# Minibinder variants against an IrrE N-terminal-like domain-containing protein

The target was an IrrE N-terminal-like domain-containing protein from Clostridia.

Target sequence: MSSNKIKKAVENLKATYNTNNPFVICEHLGITVRERNFNETRKAYFVSIYGQPSITINSNYIEKSKNILCAHELGHIILGHTGVNNFESENQEAEREANLFALYMLFDEDDFDMKFENMTSYLIKYTLDRNIKLASKY

Starting binder sequence: GLTEIQKLNVRVFAKRFMSPAKAAGFKEEDHFVKLFSNFRKDAGITVKQMKDVVADMPDDLSKKQIDFANKILDRAKVRLKKEAAAAQ

The predicted pose of the binder on its target:
């Protein structure tokens, strides 16, 4: 999917629901979002059962990180990713698209000296990843 | 030569993600070496090309940021040479 189509999809959601908060958008769309305590190697996922999508987010992350994780999974759902794919290149492209979706939803393109569509996959991912932090237990 | 898009990616990466105050100590520098190495590989550019872009950013980066970037890039080049040798 082109970066322009992803950008327009995000702009439509934000305009329709008057928010960039992915939890609020999920609520409006009827997408259940759960928080669960699971191991550090998994941050979030989505599943679709009988066409009903749901998102599960690792509860061990700080709130800013949970917004990013939620937006990333919402991106998979909105962009029609199945979550099961037989080829690694298709998985990597789906991840790039979901990351770009999250970037458009939660970051202001005007704060950057370039358009997000021109960012490399790693730059998109790292822009999100630097904000992914486990909550302090102490 | 680098395309203008490649140069922009390096500039955005350097401007937004360099924090010399947080890079004190061995462990933090290794993190940045890995980070720059991954970015470089994904962007399809050389260590020298990244250094040239960073050197041309005096209006966007402090001297400390430029010095830090050069230190990290020099270490990334050493690691690339070690990795190439180990793959033989």
């Amino acid at each position: 999917m082109s970066s322009n189509k992803i950008k327009k999809a995000v702009e439509n959601l934000k305009a329709t629901y008057n928010t960039n908060n992915p939890f609020v958008i999920c609520e409006h769309l009827g997408i259940t979002v759960r928080e669960r305590n699971f191991n550090e190697t998994r941050k979030a996922y989505f599943v679709s059962i009988y066409g009903q999508p749901s998102i599960t987010i690792n509860s061990n992350y700080i709130e800013k990180s949970k917004n990013i994780l939620c937006a990333h999974e919402l991106g998979h759902i909105i962009l029609g990713h199945t979550g099961v794919n037989n080829f690694e290149s298709e998985n990597q492209e789906a991840e790039r698209e979901a990351n770009l979706f999250a970037l458009y939803m939660l970051f202001d393109e005007d704060d950057f000296d370039m358009k997000f569509e021109n960012m490399t996959s790693y730059l998109i991912k790292y822009t999100l990843d630097r904000n992914i932090k486990l909550a302090s237990k102490y | 030569g680098l395309t203008e898009i490649q140069k922009l990616n390096v500039r955005v990466f350097a401007k937004r993600f360099m924090s010399p105050a947080k890079a004190a100590g061995f462990k933090e520098e290794d993190h940045f070496v890995k980070l720059f190495s991954n970015f470089r590989k994904d962007a399809g550019i050389t260590v020298k090309q990244m250094k040239d872009v960073v050197a041309d950013m005096p209006d966007d980066l402090s001297k400390k940021q430029i010095d830090f970037a050069n230190k990290i890039l020099d270490r990334a080049k050493v690691r690339l040479k070690k990795e190439a040798a180990a793959a033989q």

All structures were computed models, and all binding outcomes were predictions rather than measurements.

## Helix 1 opposite target Y126 and R130

The first candidate changed R to L at position 16, in binder helix 1, and was predicted to strengthen binding greatly. R16 had rested against target F112 and hydrogen-bonded to the backbone of target D111. L16 gave up that bond but lay against target F112, Y126, T127 and R130, while binder N9 and F17 lost some packing. Leucine probably suited this patch of aromatic rings and side-chain carbons better than a long, charged residue did. The candidate became the incumbent, the design on which further edits were made.

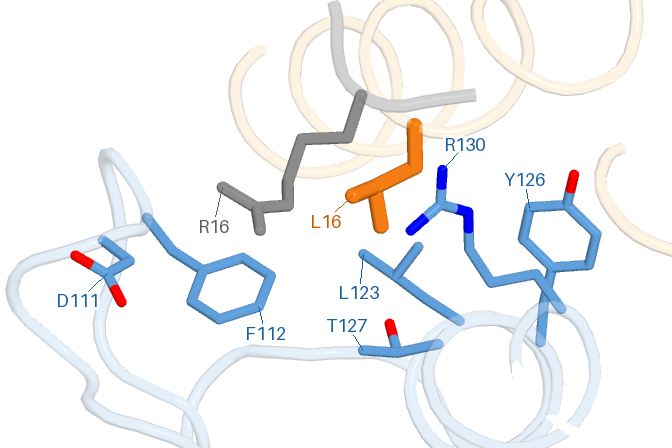
R to L at position 16, with the old side chain in gray, the new one in orange, and target D111, F112, L123, Y126, T127 and R130 in blue. These views use one predicted model apiece and draw its polar contacts as dashes; the text goes by what most predictions agree on, which may be fewer bonds.

P to D at position 20, a turn further along helix 1, brought a large predicted gain and was carried forward. The proline had only grazed target Y126 and R130. The aspartate hydrogen-bonded to Y126 and lay against R130, forming a salt bridge with it. A carboxylate complements both a tyrosine hydroxyl and a positive arginine, and these pairings apparently outweighed binder L16's loss of its contact with target F112 and its backbone hydrogen bond to R130.

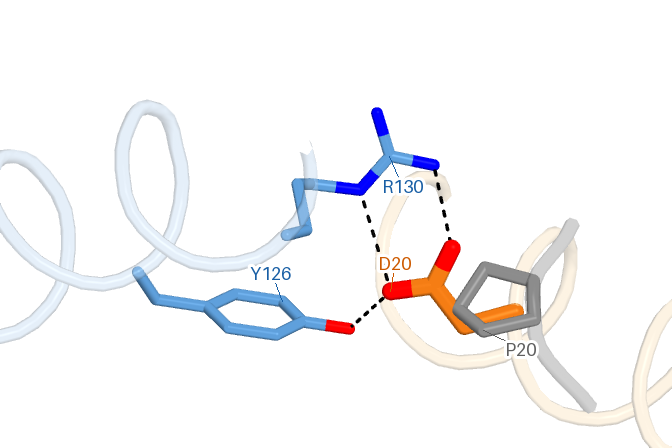
P to D at position 20, beside target Y126 and R130.

## Helix 2 opposite target Y122

The next candidate combined L to Y at position 35, F to W at position 39 and D to Y at position 42, all in helix 2. Predicted affinity fell, and the incumbent stayed. Y35 still met target Y126, and W39 still met target Y122, so the larger rings found no new partners. Y42 retained packing and a backbone hydrogen bond with Y122 but lacked the aspartate's bonds to target T120 and S121. Added bulk may have disturbed the fit, although no edit could be singled out.

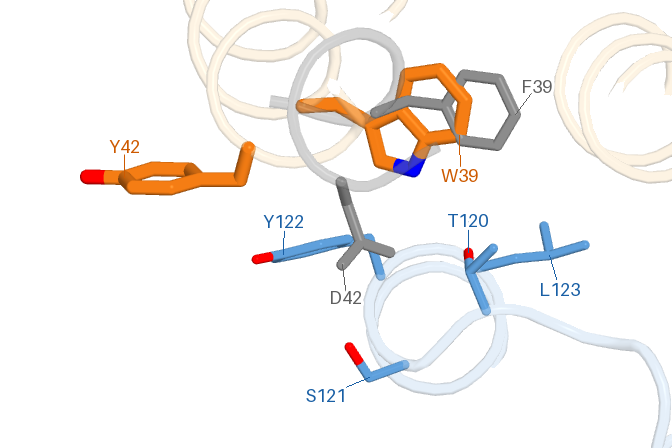
D to Y at position 42 and F to W at position 39, with target T120, S121, Y122 and L123.

Made alone, D to V at position 42 was predicted to weaken binding and was not kept. D42 had hydrogen-bonded to target T120 and to the backbone of S121 and Y122, where a target helix begins. Valine preserved only the packing against Y122. The first turn of a helix exposes backbone amides that need polar partners, and a branched, nonpolar side chain may have shielded them without satisfying them.

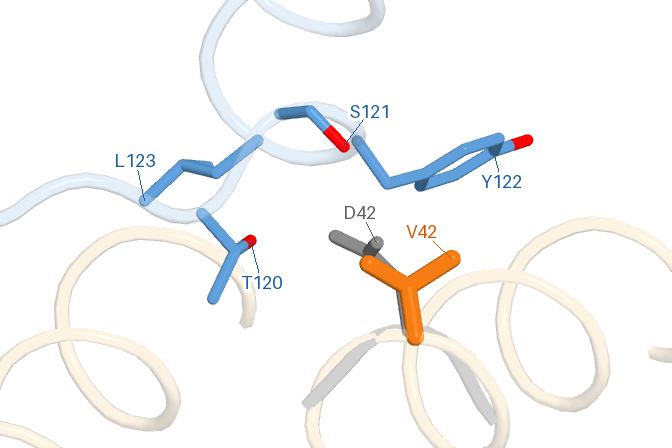
D to V at position 42, near target T120, S121, Y122 and L123.

## Both helices around target T120

N to Y at position 9, in helix 1, produced a large predicted loss, leaving the incumbent in place. N9 had nestled against target M114, M119 and T120 while hydrogen-bonding to the backbone of N118 and T120. Tyrosine kept the bond to N118 but lost the bond to T120 and the contact with M119. Binder D42 also lost its bonds to the target backbone. The ring was probably too large for a site where a short amide could lie close to the target's main chain.

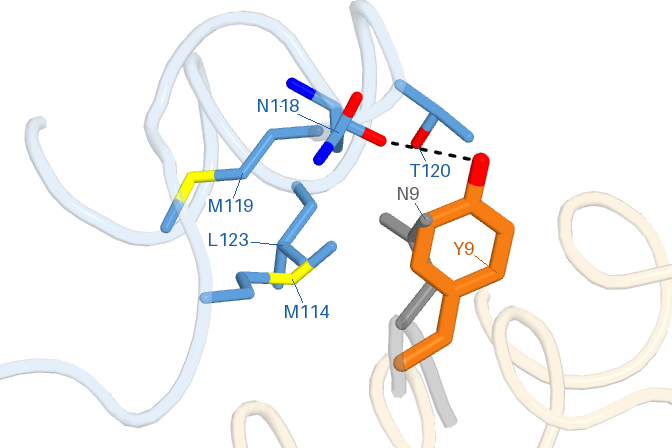
N to Y at position 9, among target M114, N118, M119, T120 and L123.

Together, I to M at position 5, N to D at position 9 and L to M at position 35 were predicted to destabilize the complex severely, and none was retained. M5 touched target N118 as the isoleucine had. D9 hydrogen-bonded to target T120 but no longer to the N118 backbone, and binder D42 lost its own bond to T120. M35 left target Y126 and only brushed Y122. Unlike asparagine, a charged aspartate side chain cannot donate a hydrogen bond, which offered one explanation, though the other edits may have contributed.

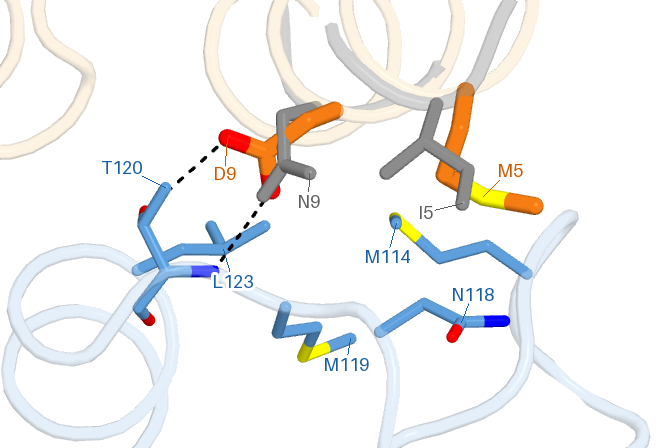
N to D at position 9 and I to M at position 5, with target M114, N118, M119, T120 and L123.

With F to Y at position 13, F to L at position 39 and D to L at position 42, predicted affinity fell sharply, and the incumbent stood. F13, in helix 1, had lain against target L123 and Y126. Y13 instead met Y122 and L123, hydrogen-bonding to target T120 and the L123 backbone. Both leucines touched Y122, but the bonds from position 42 to target T120 and S121 disappeared, as did the packing of binder I5 and N38. The new hydrogen bonds evidently did not compensate for the combined changes, whose separate costs remained unknown.

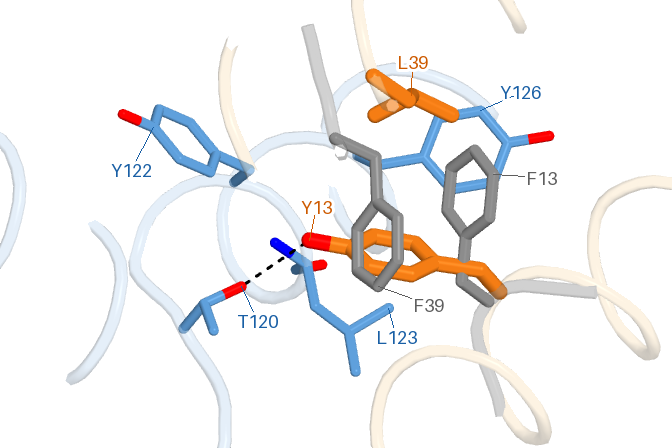
F to Y at position 13 and F to L at position 39, facing target T120, Y122, L123 and Y126.

D to G at position 42 left predicted affinity about the same, so D42 stayed. Glycine made no lasting contact with the target, giving up the aspartate's hydrogen bonds and its packing on target Y122. Those interactions therefore seemed to offer little net benefit, and their removal alone could not explain the valine result. Possibly glycine left room for water to reach the target backbone, whereas valine obstructed it.

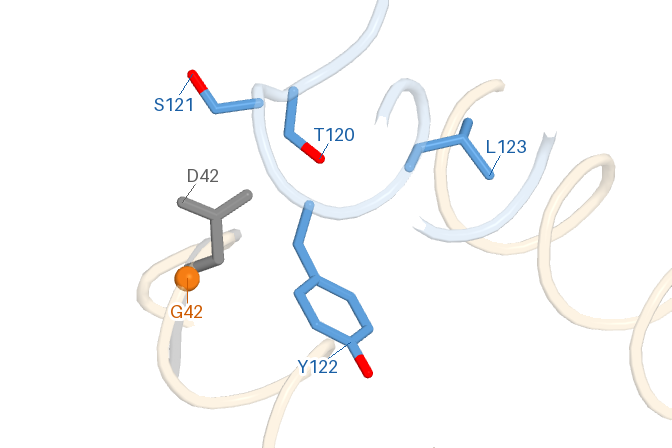
D to G at position 42, with target T120, S121, Y122 and L123.

## The target loop at M114 and the surface around Y126

A candidate carrying L to Q at position 8, F to A at position 17 and L to A at position 35 was predicted to strengthen binding, and it became the incumbent. Q8, in helix 1, preserved the leucine's packing against target M114 and added a hydrogen bond to the backbone of target D113. F17 had by then been only skimming target Y126, whereas A17 sat against it, and A35 maintained helix 2's contact with the same ring. The new bond or a less crowded fit around Y126 could have accounted for the gain, but this candidate did not distinguish them.

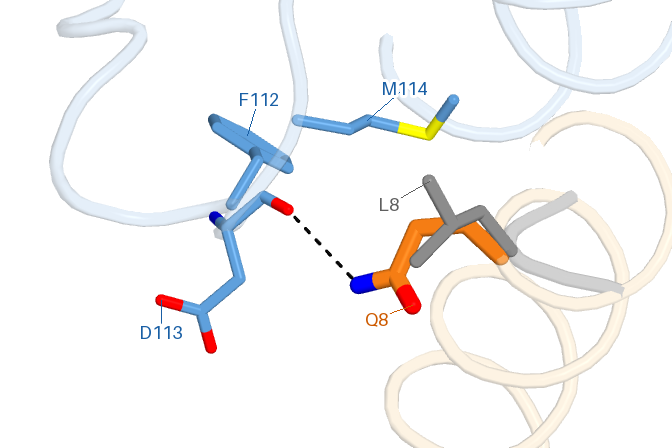
L to Q at position 8, beside target F112, D113 and M114.

I to R at position 5, early in helix 1, was expected neither to help nor to hurt and was not adopted. Arginine leaned on target N118 just as isoleucine had. That such different side chains performed alike suggested an undemanding contact at the edge of the interface.

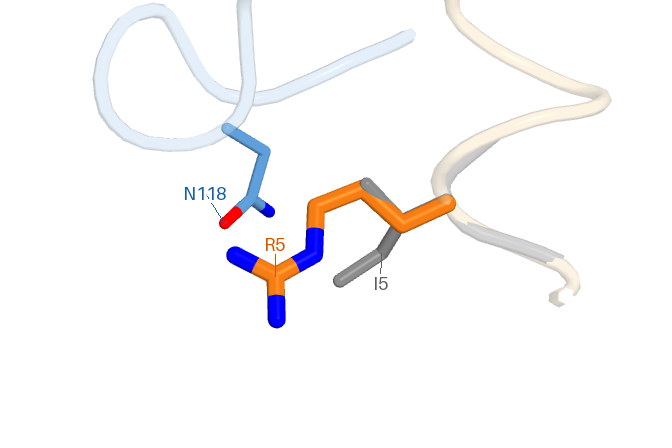
I to R at position 5, next to target N118.

Predicted affinity also held steady with V to I at position 12, and the valine remained. Both residues reached from helix 1 to target M114 and L123. This hydrophobic patch appeared to accommodate an extra carbon without rewarding it.

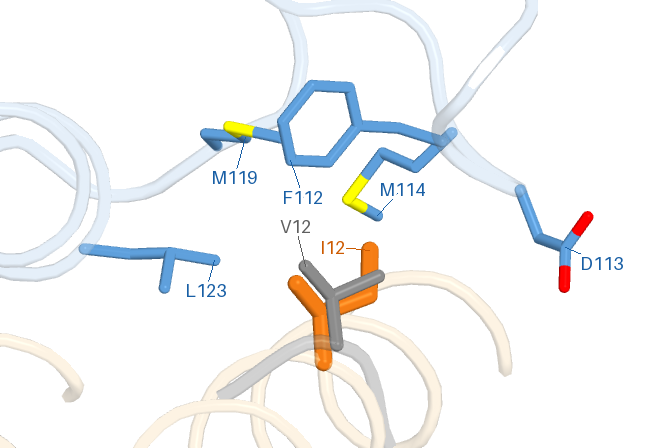
V to I at position 12, with target F112, D113, M114, M119 and L123.

## Helix 4 and the N-terminal loop

K to E at position 77, in binder helix 4, made no appreciable difference to predicted binding and was set aside. Neither side chain had a persistent target contact, so the charge reversal presumably lay too far from the interface to matter.

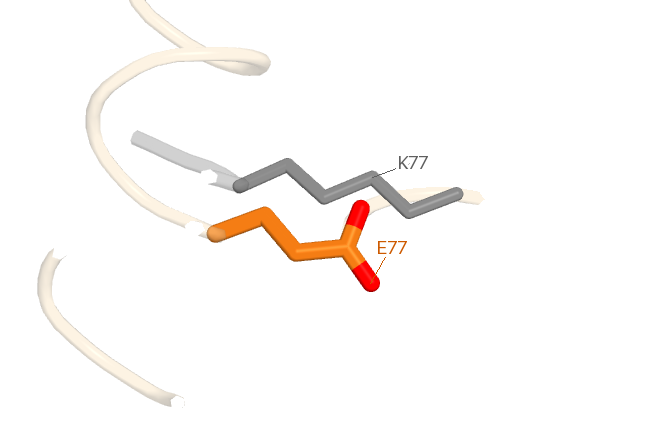
K to E at position 77, with no target residue near enough to draw.

T to S at position 3 likewise gave neither a predicted gain nor a loss, and the incumbent was unchanged. The edit removed a methyl group from the loop preceding helix 1, where neither residue engaged the target consistently.

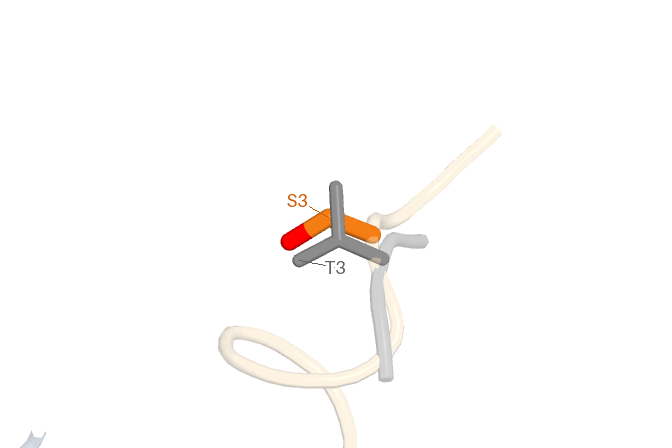
T to S at position 3, with no target residue within drawing distance.

## The interface flanks at target D113 and Y126

S to G at position 19, D to L at position 20 and A to S at position 35 were together predicted to weaken binding greatly and were discarded. In the incumbent, S19 had grazed target R130, D20 had bonded to Y126 and R130, and A35 had touched Y126. The edited binder could not be placed reliably on the target, so its contacts could not be interpreted. Removal of the D20 carboxylate was a plausible cause, given the earlier result at that position, but glycine could also have loosened helix 1, and the serine's effect was unknown.

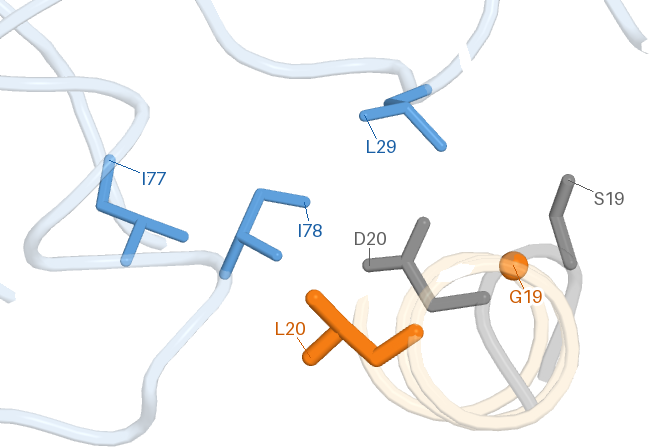
D to L at position 20 and S to G at position 19, with the old binder overlaid on the new pose and target L29, I77 and I78 drawn.

Q to K at position 8 was predicted to leave the complex about as stable as before, and Q8 was retained. Lysine maintained the packing against target M114 but lost the hydrogen bond to the D113 backbone. That bond thus appeared dispensable, at least when replaced by a positive side chain near the acidic D113.

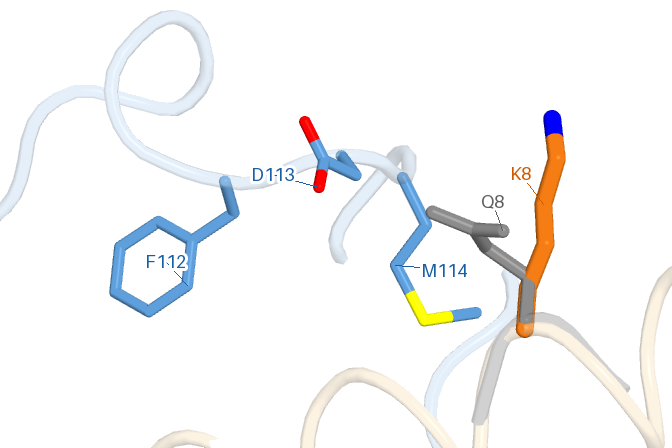
Q to K at position 8, near target F112, D113 and M114.

A to L at position 35 restored the starting residue with little change in predicted affinity, so the incumbent kept alanine. Leucine reached target Y122 as well as Y126, and binder N38 gained a hydrogen bond to Y122. Meanwhile, binder Q8 lost its bond to target D113, and L16 lost contact with target T127. The reversal suggested that the earlier three-edit gain owed more to position 8, position 17 or both than to position 35.

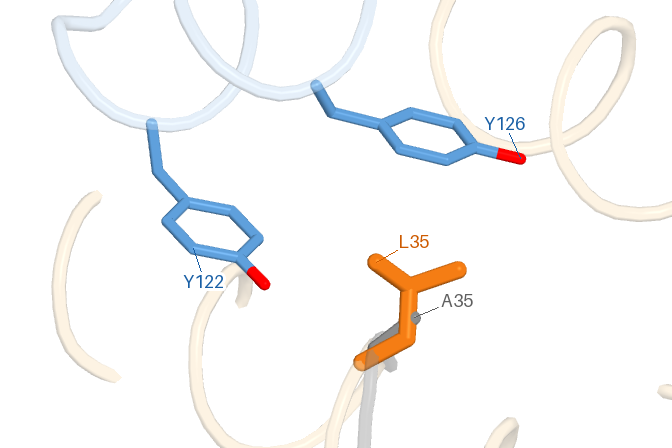
A to L at position 35, opposite target Y122 and Y126.

Combining N to V at position 9, L to E at position 16 and F to M at position 32 led to a large predicted loss, and the candidate was dropped. V9 touched only target M114, lacking the asparagine's bonds to the N118 and T120 backbone. E16 formed a salt bridge with target R130 but surrendered the leucine's contacts with F112, Y126 and T127. Position 32, in helix 2, remained at the fringe of Y126. The edits were not separated, but the lost contacts at positions 9 and 16 were the likeliest causes, consistent with the single edits there.

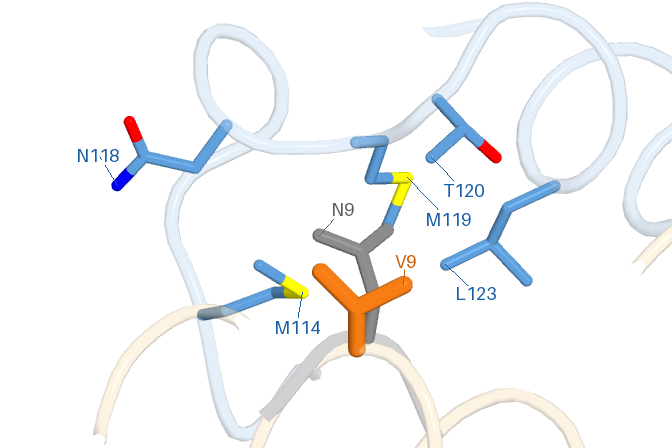
N to V at position 9, among target M114, N118, M119, T120 and L123.

K to R at position 15, in helix 1, was neutral for predicted binding and was not carried forward. K15 had formed a salt bridge with target D113, whereas arginine made only glancing contact with F112 and D113. This ion pair seemed to contribute little, as is common for salt bridges exposed to water.

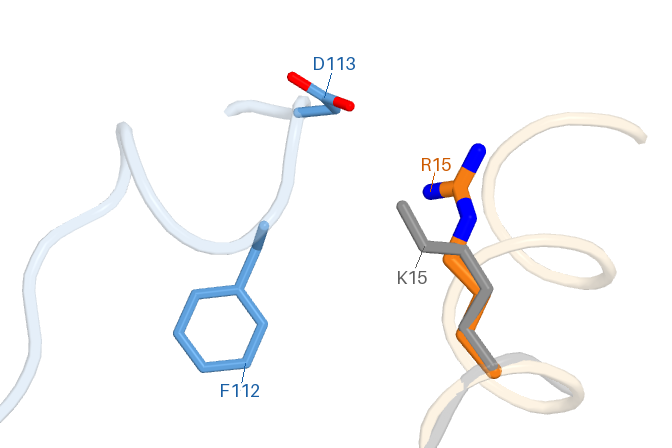
K to R at position 15, beside target F112 and D113.

## The whole interface

The best design overall carried L to Q at position 8, R to L at position 16, F to A at position 17, P to D at position 20 and L to A at position 35. It was predicted to bind far more strongly than the starting design, and its interface was modelled with confidence.

Final binder sequence: GLTEIQKQNVRVFAKLAMSDAKAAGFKEEDHFVKAFSNFRKDAGITVKQMKDVVADMPDDLSKKQIDFANKILDRAKVRLKKEAAAAQ

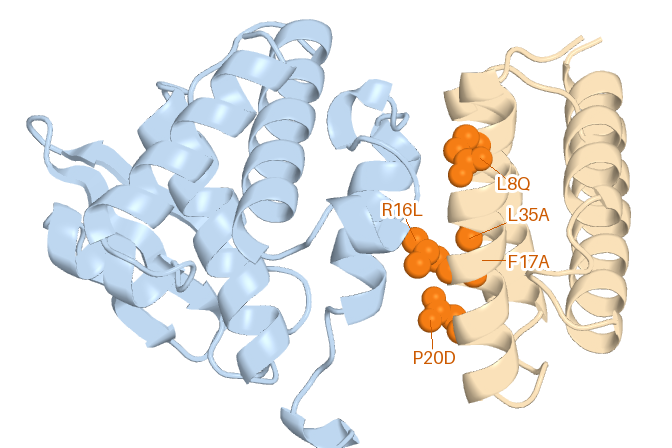
The final complex, with the target in pale blue, the binder in pale orange and side chains that differ from the start as orange spheres.

The predictions pointed most clearly to three positions in binder helix 1. They favored asparagine at position 9, bonding to the backbone of target N118 and T120; leucine at position 16, covering target F112, Y126, T127 and R130; and aspartate at position 20, pairing with Y126 and R130. Around these, the favored design kept hydrophobic V12 and F13 against target L123 and F39 against target Y122, although neither phenylalanine was tested alone. Alanine sufficed at positions 17 and 35, and positions 5, 8 and 15 tolerated alternatives.

The predictions disfavored tyrosine at position 9 and every combination that replaced N9, L16 or D20, even when new polar contacts appeared. At position 42, facing the start of the target helix, they accepted aspartate or glycine and argued against branched or bulky hydrophobic side chains.